Side-chain replacements in a nanobody designed against FeoC

The target is FeoC, a probable [Fe-S]-dependent transcriptional repressor from Gammaproteobacteria: MASLIQVRDLLALRGRMEAAQISQTLNTPQPMINAMLQQLESMGKAVRIQEEPDGCLSGSCKSCPEGKACLREWWALR

The starting binder is a nanobody (VHH): QLQLQESGPGLVKPSETLSLTCTVSGGSVSSRDISWGWIRQPPGKGLEWIGHIFDSGRTYYEPSLENRVTISVDTSKNQFSLKLSSVTAADTAVYYCARLDFRTSSEHRGQGTLVTVSS

The site comprises the target's N-terminus, Met1 to Arg8, and a mostly helical stretch from Pro29 to Lys45. The binder's framework covers target Met1, CDR2 lies along target Met32, Ala35 and Gln39, and CDR3 reaches from target Leu4 to Lys45. Numbering is sequential along each chain, not an antibody scheme, and residues belong to the binder unless marked as the target's.

All structures and binding outcomes here are computed, with no measurements behind them. Each variant is built on the best design so far, the incumbent, and compared with it.

The F54L/R103E variant's predicted grip is looser than before. In the incumbent, CDR2 Phe54 rests against target Ala35 and Gln39, while CDR3 Arg103 makes a backbone hydrogen bond to target Lys45. Leucine may cover the helix less well than a flat ring, but the variant has no reliable pose, and either replacement could be responsible.

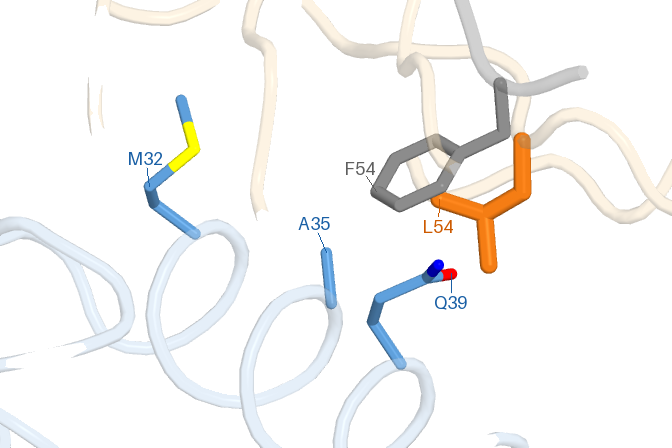
F54L beside target Met32, Ala35 and Gln39, with the old side chain gray, the new one orange and target residues blue. Each close-up shows one of several predicted models, with close polar atoms joined by dashes; only those that persist from model to model count as bonds in the text.

Set against the incumbent, F102V/E107N is predicted to bind worse. In CDR3, Phe102 spans target Leu4, Met36, Gln39, Leu40 and Met43, and Glu107 hydrogen-bonds to the backbone of target Leu4. The new contacts are uncertain, but valine is probably too short for that greasy patch, and asparagine gives up both reach and charge.

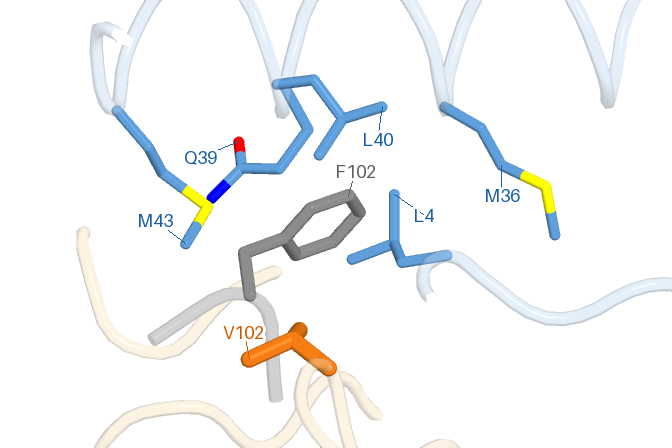
F102V among target Leu4, Met36, Gln39, Leu40 and Met43.

After F102M/S105D, the binder is expected to lose affinity. Methionine keeps position 102 hydrophobic but lacks the rigid ring. CDR3 Ser105 only grazes target Leu4, Ile5 and Arg8; aspartate might pair with that arginine, but would also put charge beside two hydrocarbon side chains. No dependable structure settles which matters.

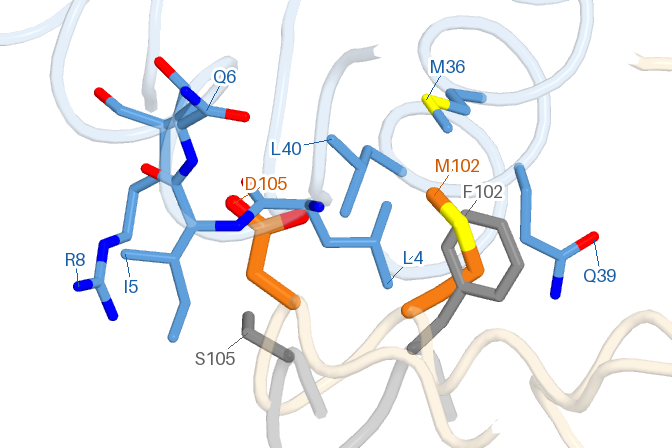
F102M/S105D overlaid on the incumbent's pose, near target Leu4, Arg8 and Met36.

For L100K/R103G/E107D, modelled binding deteriorates. Leu100 in CDR3 lightly touches target Leu4, Met32 and Met36, oily company for a lysine. Glycine could loosen the loop, and the shorter aspartate might miss the backbone of target Leu4. Without a trustworthy pose, these remain guesses.

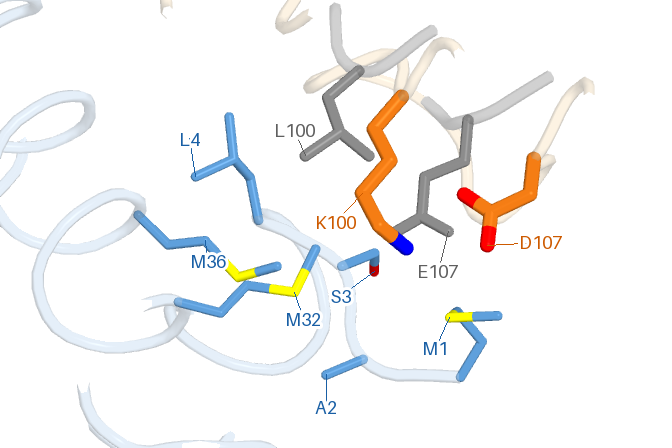
L100K/E107D near target Met1 to Leu4, Met32 and Met36.

In the predictions, D33R/S105R seems unfavorable to binding. CDR1 Asp33 hydrogen-bonds to target Gln39 and leans on target Met43. A long arginine may not fit that short-range arrangement, and the one at 105 could repel target Arg8, though the variant's placement is unresolved.

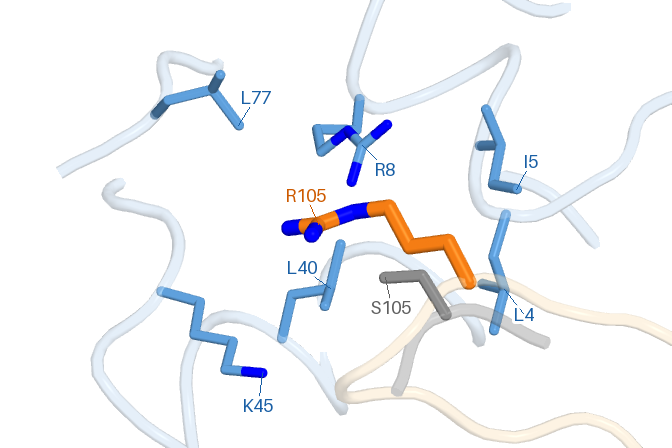
S105R overlaid on the incumbent's pose, near target Leu4, Ile5 and Arg8.

R58Y/R103K has a looser computed hold on the target. CDR2 Arg58 has no consistent partner, and lysine could in principle keep both the charge and the backbone bond of Arg103. The old contacts don't explain this result, and the new ones are undetermined.

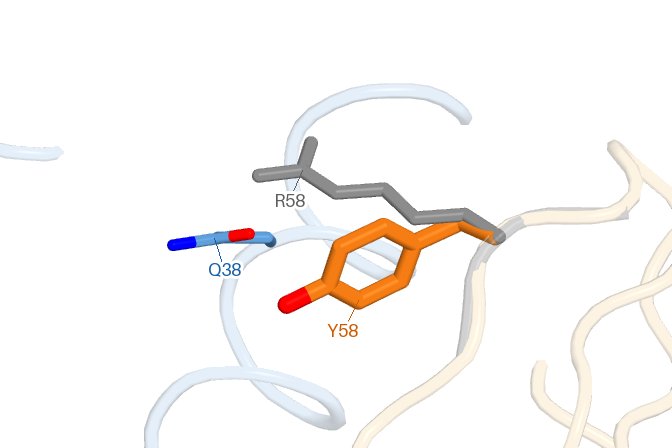
R58Y overlaid on the incumbent's pose, beside target Gln38.

Compared with the incumbent, D101K/F102M comes out worse in predicted binding. CDR3 Asp101 merely brushes target Leu4, and no clear pose shows where lysine goes. A second setback involving methionine at 102 suggests the ring matters, although the charge reversal could also hurt.

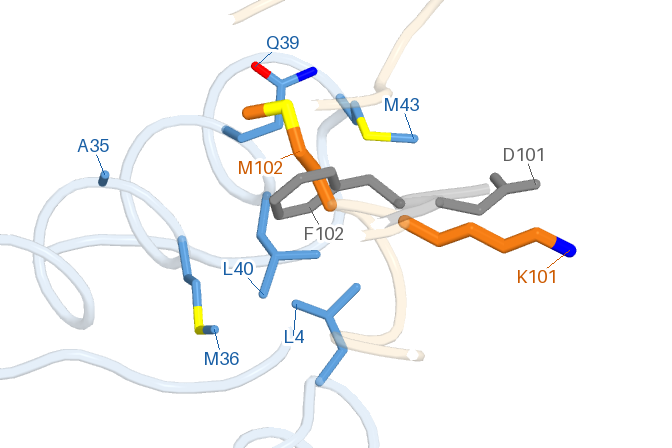
D101K/F102M overlaid on the incumbent's pose, near target Leu4, Met36 and Leu40.

D33S/L100V brings an expected loss in affinity. Both side chains shrink: serine may fall short of target Gln39, and valine would retreat from target Leu4, Met32 and Met36, which leucine hardly reaches anyway. The modelled complex is too uncertain to confirm either idea.

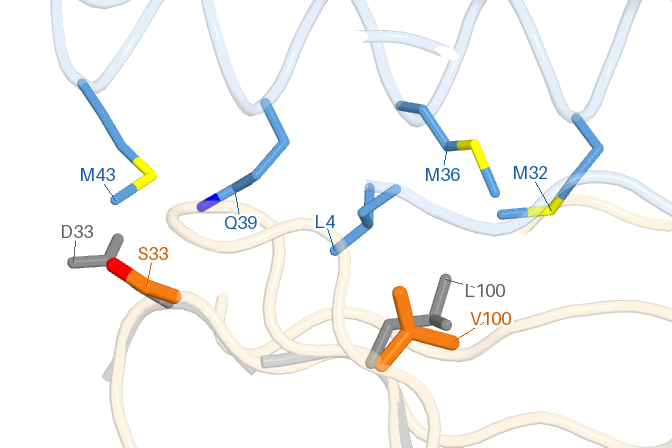
D33S/L100V overlaid on the incumbent's pose, near target Leu4, Met36 and Gln39.

With F54A/D101E, binding is predicted to weaken. Alanine removes the ring lying against target Ala35 and Gln39, which looks costlier than lengthening a peripheral acid. That fits the earlier F54L variant, but neither isolates position 54 or gives a reliable pose.

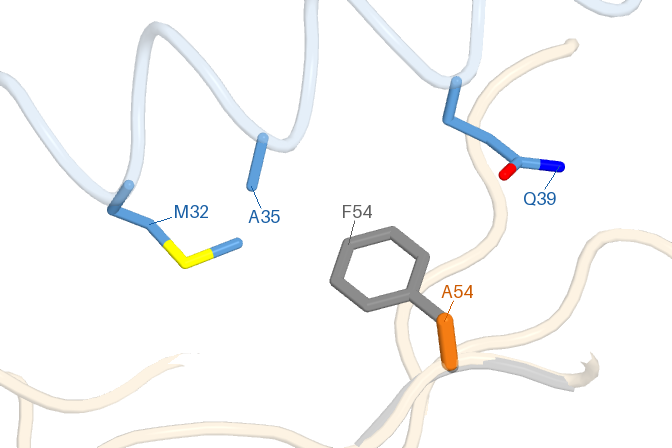
F54A overlaid on the incumbent's pose, beside target Met32, Ala35 and Gln39.

Placed in the incumbent, D33N/R103E appears favorable to modelled binding. Asn33, nearly the shape of aspartate, keeps the hydrogen bond to target Gln39 and the contact with target Met43. Glu103 retains the backbone bond to target Lys45 and adds packing against target Met43; its negative charge may also suit that lysine. R103E lost when paired with F54L, so it is no guarantee of a gain. Both replacements carry forward.

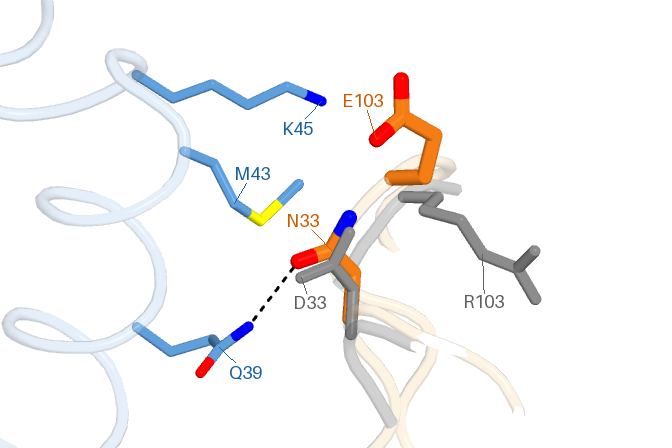
D33N/R103E beside target Gln39, Met43 and Lys45.

The D101N/S105I variant's predicted grip is far tighter. Ile105 packs against target Leu4, Ile5 and Arg8, which serine only skimmed, while Asn101 stays marginal. Elsewhere, Glu107 gains a hydrogen bond to target Ser3, Tyr60 loses one to target Gln38, and Phe102 loses its backbone bond to target Lys45. Burying more hydrophobic surface plausibly outweighs those losses, though Asn101 may contribute. This pair joins the incumbent.

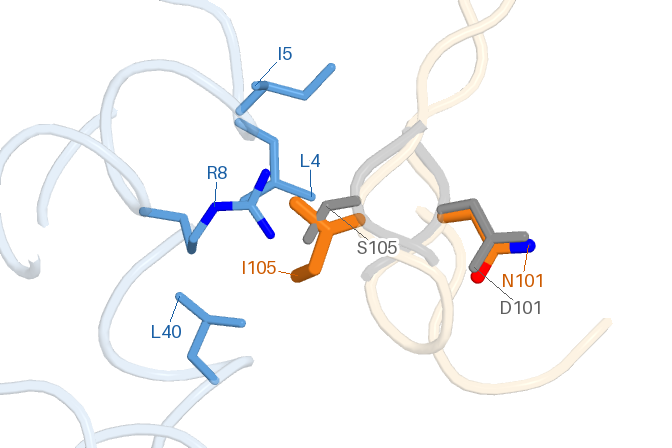
D101N/S105I near target Leu4, Ile5, Arg8 and Leu40.

Against this new incumbent, D55T/F102K is computed to bind far worse. CDR2 Asp55 scarcely meets target Gln39, whereas Phe102 sits amid target Leu4, Met36, Leu40 and Met43. No convincing pose emerges, and the likelier cause is that lysine would have to shed water to enter that patch.

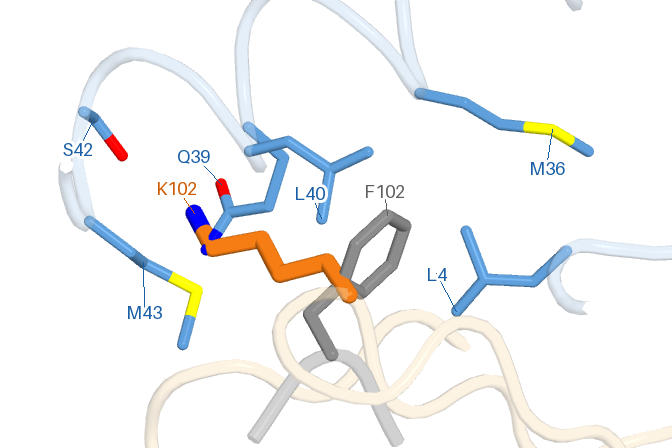
F102K overlaid on the incumbent's pose, among target Leu4, Met36, Leu40 and Met43.

After E103R/I105S, a large loss in affinity is expected. Both positions return to their starting residues, presumably surrendering the packing of Glu103 on target Met43 and of Ile105 on target Leu4, Ile5 and Arg8. The pose is uncertain, but Asn33 and Asn101 evidently cannot sustain the gains by themselves.

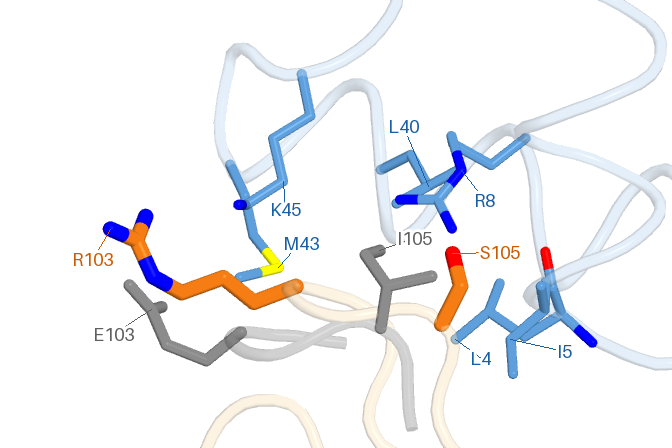
E103R/I105S overlaid on the incumbent's pose, near target Leu4, Arg8, Met43 and Lys45.

For I34V/R58K/L100F, predicted binding improves. In the incumbent, Leu100 packs only against target Leu4; Phe100 reaches target Ala2, Ser3, Leu4, Met32 and Met36, bridging both parts of the site. Val34 in CDR1 and Lys58 make no lasting contact, so the ring is the likeliest contributor, though it is not tested alone. Nearby, Trp49 picks up target Pro29, Ile105 trades target Ile5 for target Leu40 and Lys45, and Phe102 releases target Met43. All three replacements are kept.

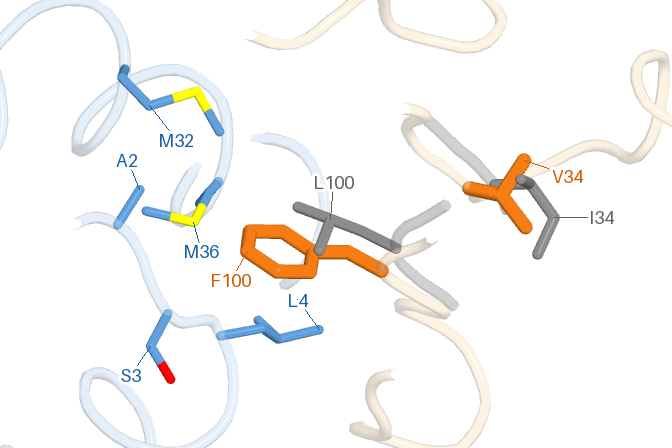
I34V/L100F with target Ala2, Ser3, Leu4, Met32 and Met36.

Y60Q/N101Y looks strongly unfavorable to computed binding. CDR2 Tyr60 now covers target Pro31, Met32 and Ala35, a nonpolar surface that glutamine would probably match poorly. Asn101 only grazes target Leu4, but a bulky tyrosine there might disturb the loop. There is no firm pose to separate these explanations.

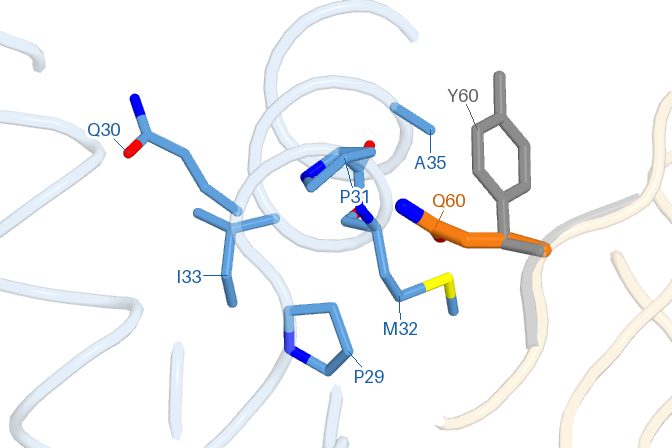
Y60Q overlaid on the incumbent's pose, beside target Pro31, Met32 and Ala35.

The F100K/N101D variant's modelled grip is far looser. Lys100 still lies against target Leu4, Met32 and Met36 and even hydrogen-bonds to the backbone of target Ala2, while Asp101 remains peripheral. Some packing is gained elsewhere, but Leu47, Phe54 and Tyr60 lose target Met1, Met32 and Pro31, respectively. A hydrogen bond probably cannot repay losing the ring and burying a charge, which also fits the earlier L100K variant.

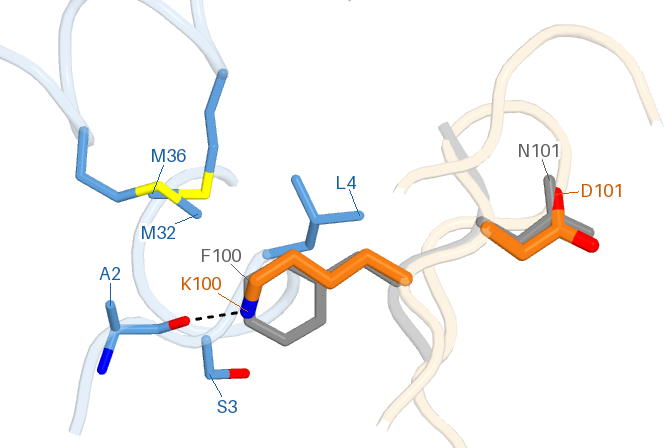
F100K/N101D with target Ala2, Ser3, Leu4, Met32 and Met36.

The best design overall is D33N/I34V/R58K/L100F/D101N/R103E/S105I, predicted to bind far better than the start: QLQLQESGPGLVKPSETLSLTCTVSGGSVSSRNVSWGWIRQPPGKGLEWIGHIFDSGKTYYEPSLENRVTISVDTSKNQFSLKLSSVTAADTAVYYCARFNFETISEHRGQGTLVTVSS

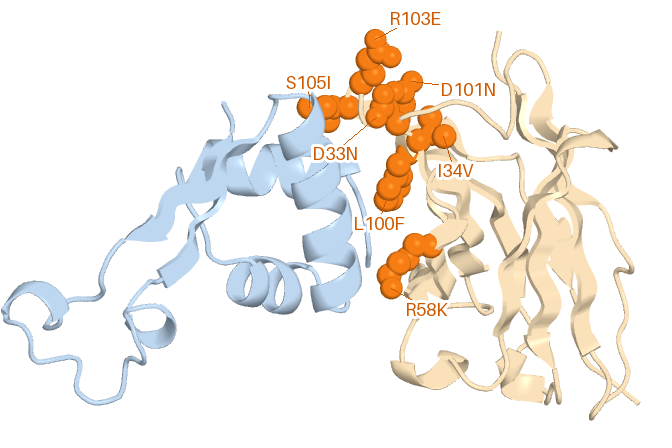
The final complex, with the target pale blue, the binder pale orange and side chains that differ from the start as orange spheres.

What the predictions favor against FeoC is hydrophobic coverage around target Leu4, Met32, Met36 and Leu40, supplied by aromatic rings at binder positions 100 and 102 and a branched aliphatic side chain at 105. They also favor keeping aromatic Phe54 and Tyr60 along the helix. Framework Ile39, Leu47 and Trp49 cover target Met1, though no variant tests them.

At the edges, the preferred design uses polar groups of suitable reach: Asn33 for target Gln39, Glu103 beside target Met43 and Lys45, and Glu107 for target Ser3 and the backbone just beyond it. Because replacements always come in groups, each single-position preference is an inference. With that caveat, the predictions argue against shrinking the interface rings, shortening the side chains at 33 and 107, or putting charge at 100, 102 or 105.